Variants of an antibody Fv against a Pyrobaculum ferredoxin subunit

The starting design is an antibody Fv that sits on a loop-rich face of its target, a Pyrobaculum protein classed among the ferredoxin subunits of nitrite reductase and ring-hydroxylating dioxygenase. All structures and binding changes here are computed, and none is confirmed by measurement.

Target: MKIKIRDLPEVAIVPIPELEAFVVRRGGEVYVYRDECPHAFCNFTTAGQLEGDHIVCTCHWCKFDLRTGASLTPELTAEPLRKISYRVEGEYIVFT

Starting design: VH: QVQLQESGPGLVKPSETLSLTCTVSGFTGTPHNDHWVRQAPGKGLEWLGVIGSYGRTYYNTPFTSRLTISVDTSKNQFSLKLSSVTAADTAVYYCARSEQSYIDHWGQGTLVTVSS VL: EIVLTQSPDFQSVTPKEKVTITCRASQSVKKFLHWYQQKPDQSPKLLIKHATELESGIPSRFSGSGSGTDFTLTINSLEAEDAATYYCQQDLYLPLTFGQGTKLEIK

Structure prediction before any mutation:
Amino acid sequence: MKIKIRDLPEVAIVPIPELEAFVVRRGGEVYVYRDECPHAFCNFTTAGQLEGDHIVCTCHWCKFDLRTGASLTPELTAEPLRKISYRVEGEYIVFT
Amino acid sequence: QVQLQESGPGLVKPSETLSLTCTVSGFTGTPHNDHWVRQAPGKGLEWLGVIGSYGRTYYNTPFTSRLTISVDTSKNQFSLKLSSVTAADTAVYYCARSEQSYIDHWGQGTLVTVSS
Amino acid sequence: EIVLTQSPDFQSVTPKEKVTITCRASQSVKKFLHWYQQKPDQSPKLLIKHATELESGIPSRFSGSGSGTDFTLTINSLEAEDAATYYCQQDLYLPLTFGQGTKLEIK
């Protein structure tokens, strides 16, 4: 499975249902994570929003670093976002 | 409008497994978390556990060794199995659903009696 | 685990009076405190979500207030149909927890 990077809108949470995941394109970079908040099982594709370099789950306002997936609200959860393996080949994100 | 209905045996013998199914109708496919809650006669509400929309579970501490919550998406059902039951497990069992944080839909409840 | 303590456990009340029920959390749950009504032989019903937000279809005589550790459910001008047990519930931390319940009876 692959996704053409230029088809992704800038700075938006885009669902990848086949992988139970989402992708964010920002500033020439792409970030792919599981579509489940580590805190309490809400989905970023329905309850998530982007705030600068952070991705936020609005169910309980857990915050995560977009680039690293690290939790910025460790009192709620110390678990990071779960990364999805991919590589970039030309204009495509390729998933294994 | 989302509706939840519990089904299963009302009588279970001690040491056996309590097994219940919740059938969900009228839903729109919105991501959700599904819960089991019980209430012993004359007592308060006790949360048992949850299953998320991608199948992750979390069980309340007293139940971690005995409780299994599962989902069958093809039938719009989720289920409860509680092993090794005793009279202390006699309760009304509710299935429930949350779409964000709070529980906004409850089943009617079903009484399960654990007795010889 | 977050312990929610309600007060009072029981109250006998007169119709048209104002009723106040409190819920205290053992640590802050921010605004993630919800109120449920359970009438005899019925399932719980959501009244108030996120401490203060009235659920659709719930009469305006019900209101909620508080944040952090101290929360209040208020029923202005109580009606006979409000005879029920009321539970607070938090969902900020797992496991989810309920208060022990407050039973209201009509005189």
């Amino acid at each position: 499975m692959k996704i053409k990077i230029r088809d992704l809108p800038e700075v938006a949470i885009v669902p990848i249902p086949e992988l139970e995941a989402f992708v964010v394109r920002r500033g020439g970079e792409v970030y792919v994570y599981r579509d489940e908040c580590p805190h309490a099982f809400c989905n970023f594709t329905t309850a998530g929003q982007l705030e600068g370099d952070h991705i936020v789950c609005t169910c309980h306002w857990c915050k995560f670093d977009l680039r690293t997936g690290a939790s910025l609200t460790p009192e709620l959860t110390a678990e990071p976002l779960r990364k999805i393996s991919y590589r970039v080949e030309g204009e495509y994100i390729v998933f294994t | 409008q989302v509706q939840l209905q519990e089904s299963g045996p009302g009588l279970v013998k001690p040491s056996e497994t309590l097994s219940l199914t919740c059938t969900v109708s009228g839903f729109t496919g919105t991501p959700h978390n599904d819960h089991w809650v019980r209430q012993a006669p004359g007592k308060g509400l006790e949360w048992l556990g949850v299953i998320g929309s991608y199948g992750r579970t979390y069980y309340n501490t007293p139940f971690t060794s005995r409780l299994t919550i599962s989902v069958d998406t093809s039938k719009n059902q989720f289920s409860l199995k509680l092993s090794s039951v005793t009279a202390a497990d006699t309760a009304v069992y509710y299935c429930a659903r949350s779409e964000q944080s709070y529980i906004d839909h409850w089943g009617q409840g079903t009484l399960v009696t654990v007795s010889s | 685990e977050i312990v929610l303590t309600q007060s009072p456990d029981f109250q006998s009340v007169t119709p048209k009076e104002k009723v106040t029920i409190t819920c205290r959390a053992s640590q802050s749950v921010k605004k993630f405190l919800h109120w449920y009504q359970q009438k005899p032989d019925q399932s719980p019903k959501l009244l108030i979500k996120h401490a203060t937000e009235l659920e659709s279809g719930i009469p305006s005589r019900f209101s909620g207030s508080g944040s952090g550790t101290d929360f209040t459910l208020t029923i202005n001008s109580l009606e006979a149909e409000d005879a029920a047990t009321y539970y607070c519930q938090q969902d900020l931390y797992l496991p989810l927890t309920f208060g022990q319940g407050t039973k209201l009876e009509i005189k």

Numbering is sequential along each chain, and binder residues are marked VH or VL. VH Val50, Arg56 and Tyr58 gather around target Phe41, while VH Tyr54 lies against target Glu20 and Asp35. VH Ser101 and VL Phe32, Asp91 and Leu92 surround target His60. This design is the first running best, and each variant is made from and compared with the running best of its turn.

1. VH Gln100, in CDR-H3, grazes target Cys42 and Cys59. Is binding worse or better with p.Gln100Tyr? Prediction: Neither; about unchanged. Tyrosine only brushes the same cysteines, which may explain the flat result, although VH Asn33 gains a hydrogen bond to the target Ala40 backbone. Glutamine stays.

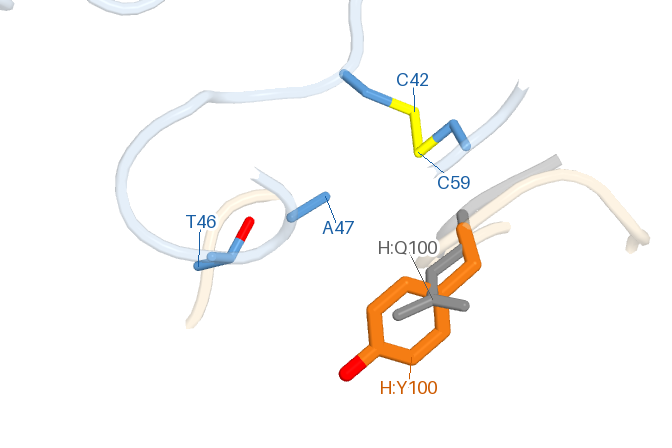
VH p.Gln100Tyr, with the old side chain gray, the new one orange, and target Cys42, Thr46, Ala47 and Cys59 blue. In every panel, a dashed line is a polar contact in that particular model; a bond that most other predictions lack is treated as absent in the text.

2. VL Asp91, in CDR-L3, rests against target His60 and hydrogen-bonds to it through both side chain and backbone. What verdict would you give p.Asp91Ser? Prediction: Very unfavourable; binding falls sharply. Serine keeps only the backbone bond, probably because it is too short to stand in for the carboxylate beside the histidine ring.

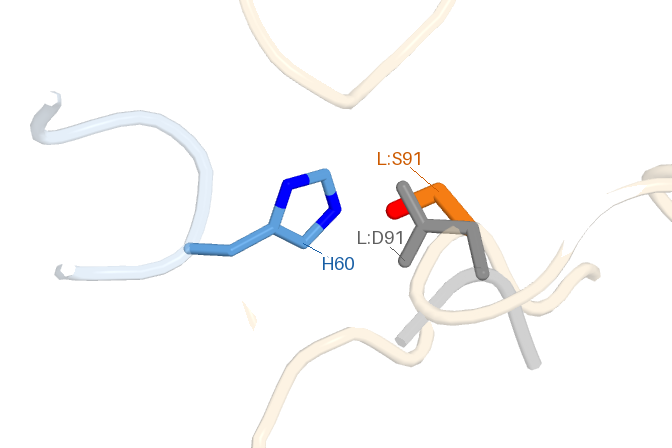
VL p.Asp91Ser beside target His60.

3. VL Leu92 lies against target His60 and Leu76 and makes a backbone hydrogen bond to target His39. What does p.Leu92Gln do to binding? Prediction: It weakens binding. The backbone bond survives but the packing goes, suggesting that a polar amide suits this patch less than a hydrophobic side chain does.

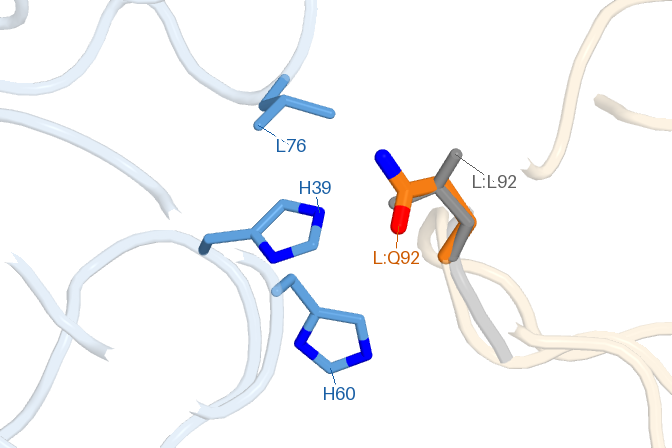
VL p.Leu92Gln with target His39, His60 and Leu76.

4. VH Gln100 still skims target Cys42 and Cys59. Would p.Gln100Val strengthen the binder's grip? Prediction: No, binding stays roughly where it was. Valine makes the same marginal contacts and seems too short to add useful packing.

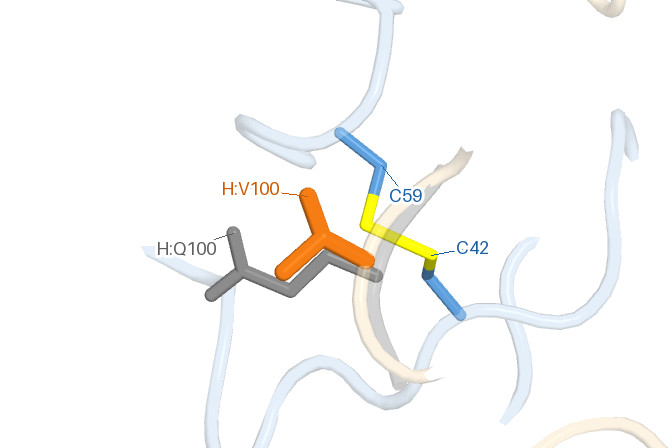
VH p.Gln100Val near target Cys42 and Cys59.

5. VH Gly29, in CDR-H1, has no consistent contact with the target. Is binding worse or better with p.Gly29Lys? Prediction: Neither; essentially unchanged. Lysine finds no lasting partner either, so its charge presumably goes unused.

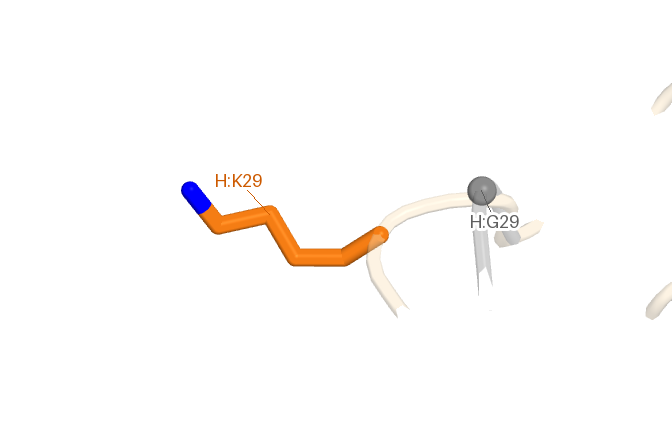
VH p.Gly29Lys, with no target residue near enough to show.

6. VH Thr57, in CDR-H2, just reaches target Phe41. What verdict would you give p.Thr57Leu? Prediction: Favourable; binding goes up. Leucine is equally peripheral, but neighbouring VH Arg56 trades its salt bridge with target Glu36 for a hydrogen bond to the target Ala40 backbone. The benefit may therefore be indirect, through the way the loop sits. This variant becomes the running best.

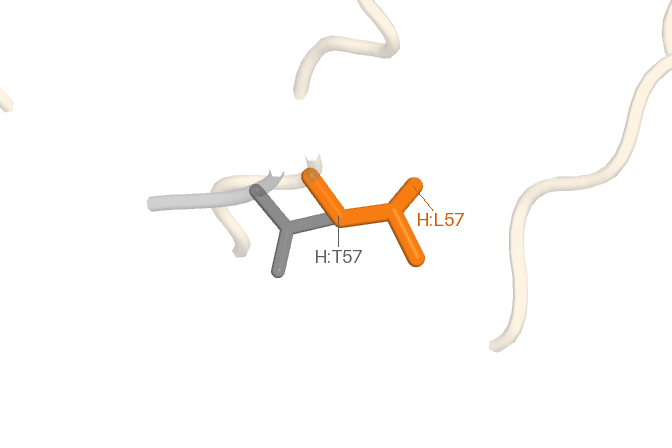
VH p.Thr57Leu, with no target residue close enough to draw.

7. In the new running best, VH Gln100 lightly touches target Cys42. Would p.Gln100Tyr strengthen the grip here? Prediction: Yes, it strengthens binding. The ring now packs against target Ala47 and Cys59, probably burying more surface. The same mutation is neutral in the starting design, so its value appears to depend on VH Leu57. Both mutations are carried forward.

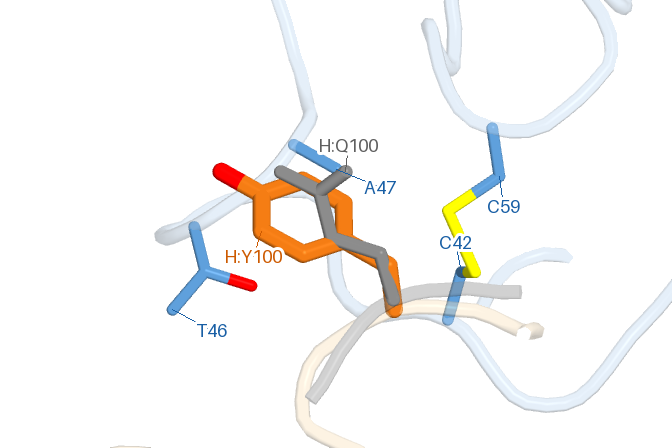
VH p.Gln100Tyr among target Cys42, Thr46, Ala47 and Cys59.

8. VH Tyr54, in CDR-H2, lies across target Glu20, Asp35 and Glu36 and hydrogen-bonds to that aspartate. What does p.Tyr54Leu do to binding? Prediction: It weakens binding greatly. Leucine touches target Glu20, Arg34 and Glu36 but loses the hydrogen bond, and the bonds from VH Arg56 rearrange. A purely hydrocarbon side chain is probably a poor match for this acidic patch.

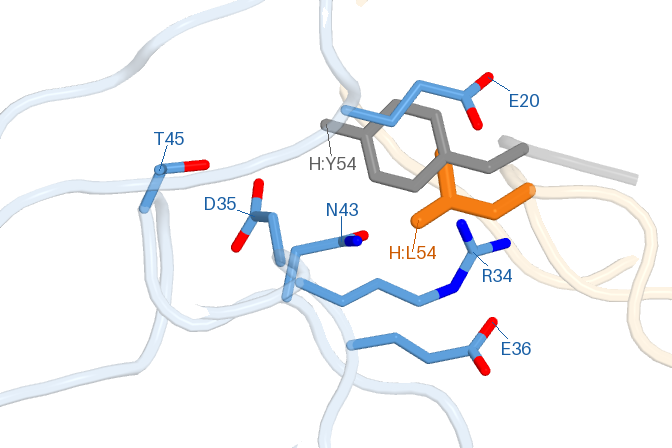
VH p.Tyr54Leu with target Glu20, Arg34, Asp35 and Glu36.

9. VH Tyr54 thus remains on its acidic patch, bonded to target Asp35. Is binding worse or better with p.Tyr54Asn? Prediction: Much worse. Asparagine hydrogen-bonds to target Glu36 but loses the ring's packing. Taken with the leucine variant, this suggests that the site needs a broad surface and a polar tip together.

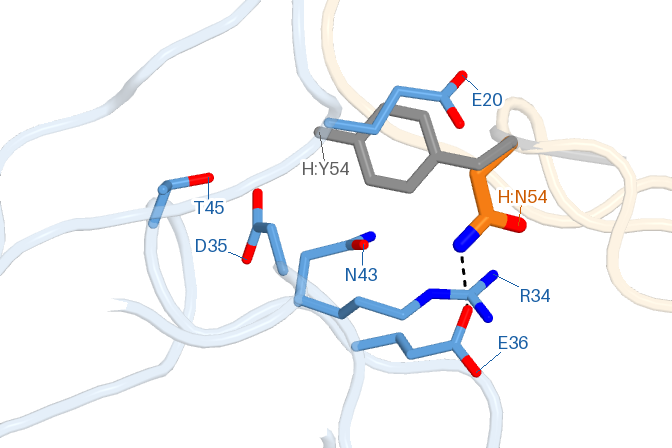
VH p.Tyr54Asn with target Glu20, Arg34, Asp35 and Glu36.

10. VL Leu94, in CDR-L3, leans on target Phe41. What verdict would you give p.Leu94Glu? Prediction: Favourable; binding rises. Glutamate still packs against that ring, presumably through its methylene groups, while VH Pro31 exchanges packing on target Thr46 for a backbone hydrogen bond to it. These contacts do not clearly explain the gain. The mutation joins the running best.

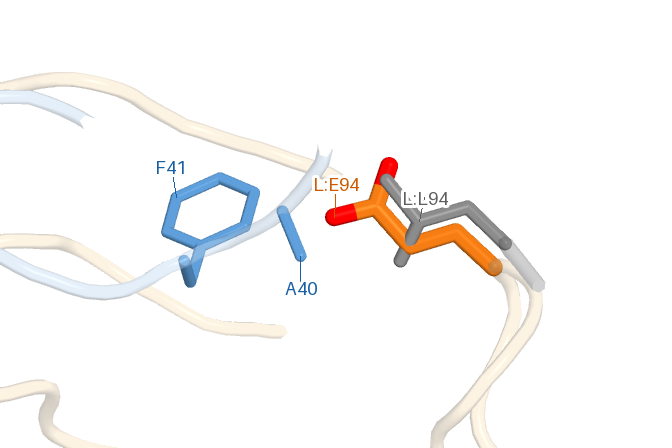
VL p.Leu94Glu beside target Ala40 and Phe41.

11. VH Leu57 makes only glancing contact with target Phe41. What does p.Leu57Glu do to binding? Prediction: It weakens binding. The contacts are unchanged and offer no explanation. Since leucine outperforms both threonine and glutamate, a larger nonpolar side chain may suit this loop position.

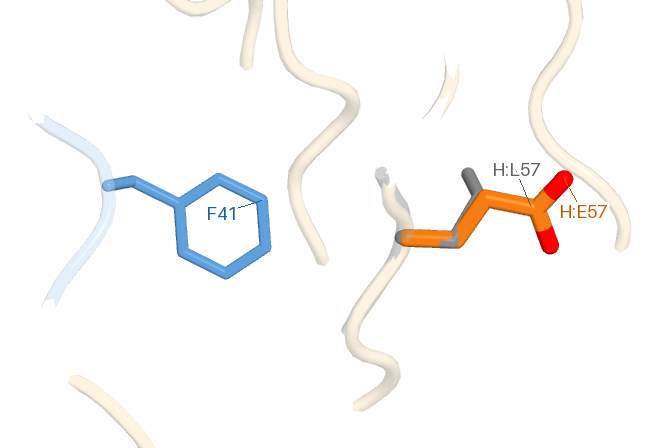
VH p.Leu57Glu near target Phe41.

12. With VL Glu94 in place, VH Tyr54 still covers target Glu20, Asp35 and Glu36 and bonds to the aspartate. Would p.Tyr54Asn strengthen the grip in this setting? Prediction: No, it weakens the grip severely. This variant cannot be placed reliably on the target, so its contacts are uncertain, but the result agrees with the earlier losses of the ring.

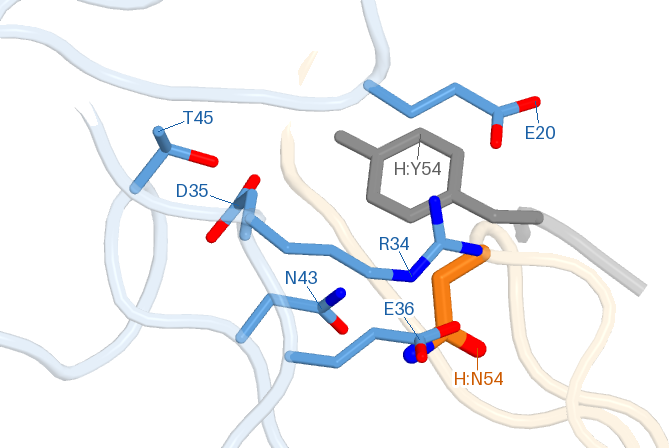
VH p.Tyr54Asn laid onto the earlier design's pose, near target Glu20, Asp35 and Glu36.

13. VH His32, in CDR-H1, brushes target Asn43. Is binding worse or better with p.His32Tyr? Prediction: Far worse. Tyrosine makes the same faint contact. Elsewhere, VH Ser53 gains a hydrogen bond to target Asn43, while VH Arg56 loses its bonds to the backbone of target Cys37 and Ala40. The larger ring may disturb the neighbouring loop.

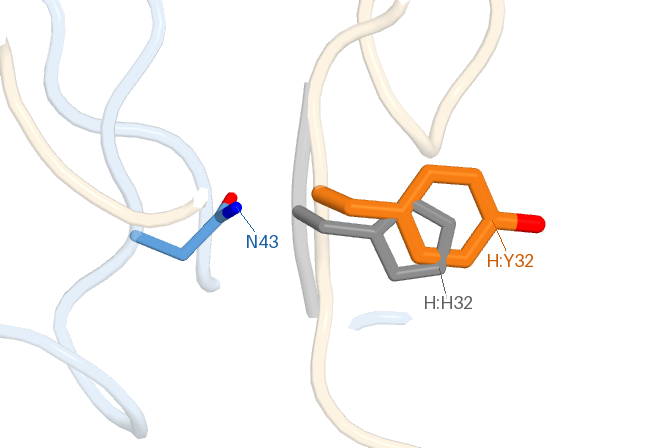
VH p.His32Tyr beside target Asn43.

14. VH Tyr100 now rests on target Thr46 and Ala47. What verdict would you give p.Tyr100Phe? Prediction: Neutral; binding is flat. Phenylalanine keeps that packing and also meets target Cys59, suggesting that the ring matters more than the hydroxyl. Tyrosine stays.

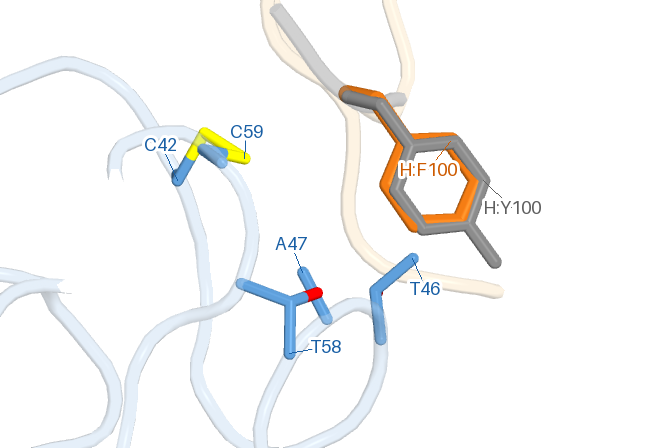
VH p.Tyr100Phe with target Thr46, Ala47 and Cys59.

15. VL Lys30, in CDR-L1, scarcely reaches target Leu76. What does p.Lys30Leu do to binding? Prediction: Nothing notable; binding holds steady. The new leucine is just as marginal, probably too far out to form a useful hydrophobic contact.

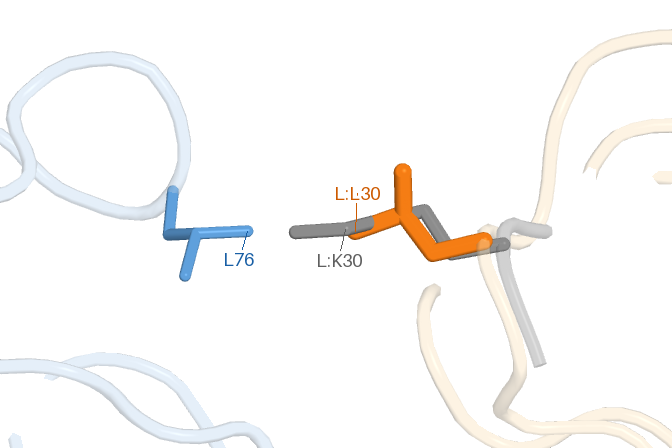
VL p.Lys30Leu near target Leu76.

16. VH Ser101, in CDR-H3, fits against target Cys59 and His60. Would p.Ser101His strengthen the grip? Prediction: No, it weakens the grip. Histidine keeps that packing and hydrogen-bonds to the target Cys59 backbone, while VH Tyr100 gains bonds to target Thr58. The added contacts do not explain the loss, though crowding or the cost of burying a polar ring might.

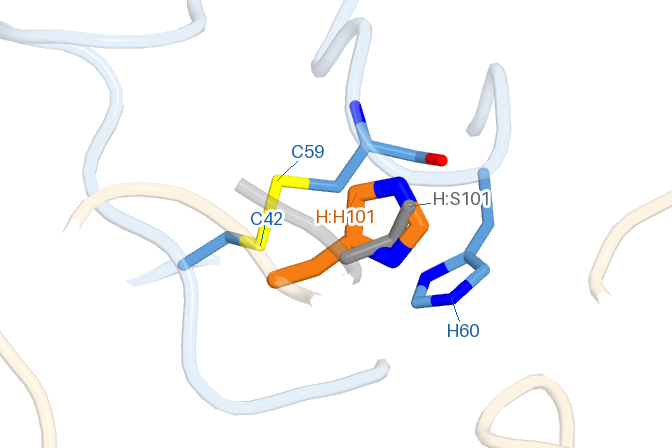
VH p.Ser101His with target Cys42, Cys59 and His60.

17. VH Pro31, in CDR-H1, sits against target Asn43 and makes a backbone hydrogen bond to target Thr46. Is binding worse or better with p.Pro31Asp? Prediction: Much worse. Aspartate touches and hydrogen-bonds to both residues, but VH Arg56 loses its bond to target Cys37 and VH Ser101 its packing on target Cys59. Losing proline's rigidity, or partly burying a charge, may outweigh the new bonds.

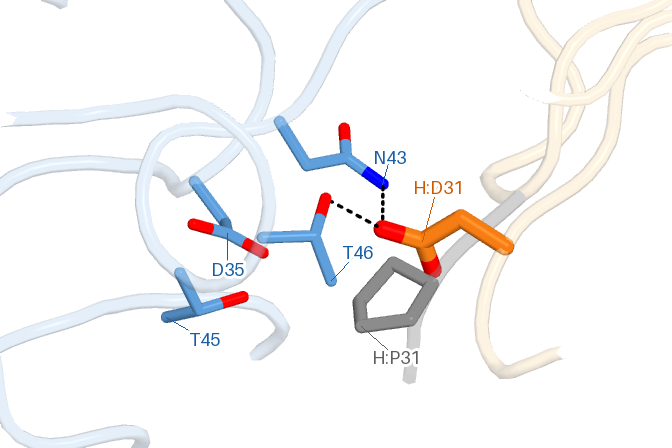
VH p.Pro31Asp with target Asp35, Asn43, Thr45 and Thr46.

18. VL His50, in CDR-L2, grazes target Cys59. What verdict would you give p.His50Ala? Prediction: Neutral; binding is about level. Alanine has no stable contact with the target, so the histidine probably contributes little. The running best is unchanged.

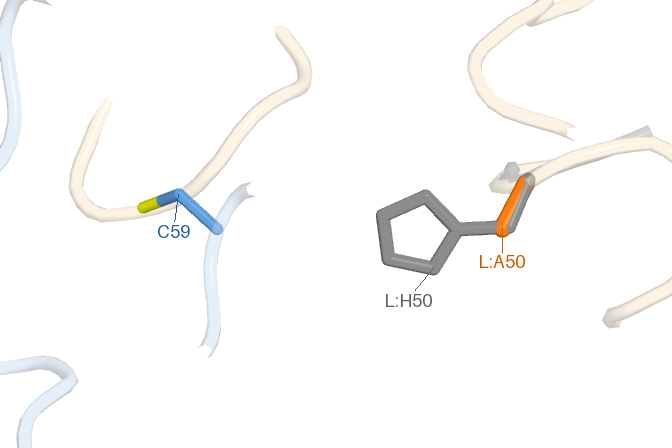
VL p.His50Ala near target Cys59.

The best design overall carries VH p.Thr57Leu, VH p.Gln100Tyr and VL p.Leu94Glu. It is predicted to bind far better than the starting design, and its interface is modelled with confidence.

Final design: VH: QVQLQESGPGLVKPSETLSLTCTVSGFTGTPHNDHWVRQAPGKGLEWLGVIGSYGRLYYNTPFTSRLTISVDTSKNQFSLKLSSVTAADTAVYYCARSEYSYIDHWGQGTLVTVSS VL: EIVLTQSPDFQSVTPKEKVTITCRASQSVKKFLHWYQQKPDQSPKLLIKHATELESGIPSRFSGSGSGTDFTLTINSLEAEDAATYYCQQDLYEPLTFGQGTKLEIK

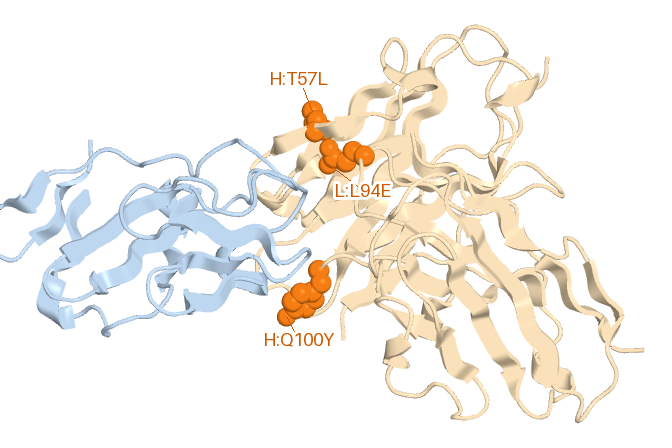
The final complex, with the target pale blue, the binder pale orange and the side chains that differ from the start as orange spheres.

What does this target want from a binder? The predictions favour tyrosine at VH 54, offering a ring and a hydroxyl to the acidic patch around target Asp35. Around target His60, they favour aspartate at VL 91, hydrophobic leucine at VL 92 and small serine at VH 101. Target Phe41 is enclosed by VH Asn33, Val50, Arg56 and Tyr58 together with VL 94, where glutamate is preferred to leucine. Leucine is favoured at VH 57 and, with it present, so is an aromatic ring at VH 100 beside target Thr46 and Ala47.

The predictions argue against removing the ring at VH 54, shortening VL Asp91, making VL 92 polar, enlarging VH His32 or Ser101, and putting an acid at VH 31 or 57. The mutations tried at VH 29, VL 30 and VL 50 make little difference. Extra hydrogen bonds do not by themselves improve predicted binding, and a mutation that is neutral in one design can matter once another position changes.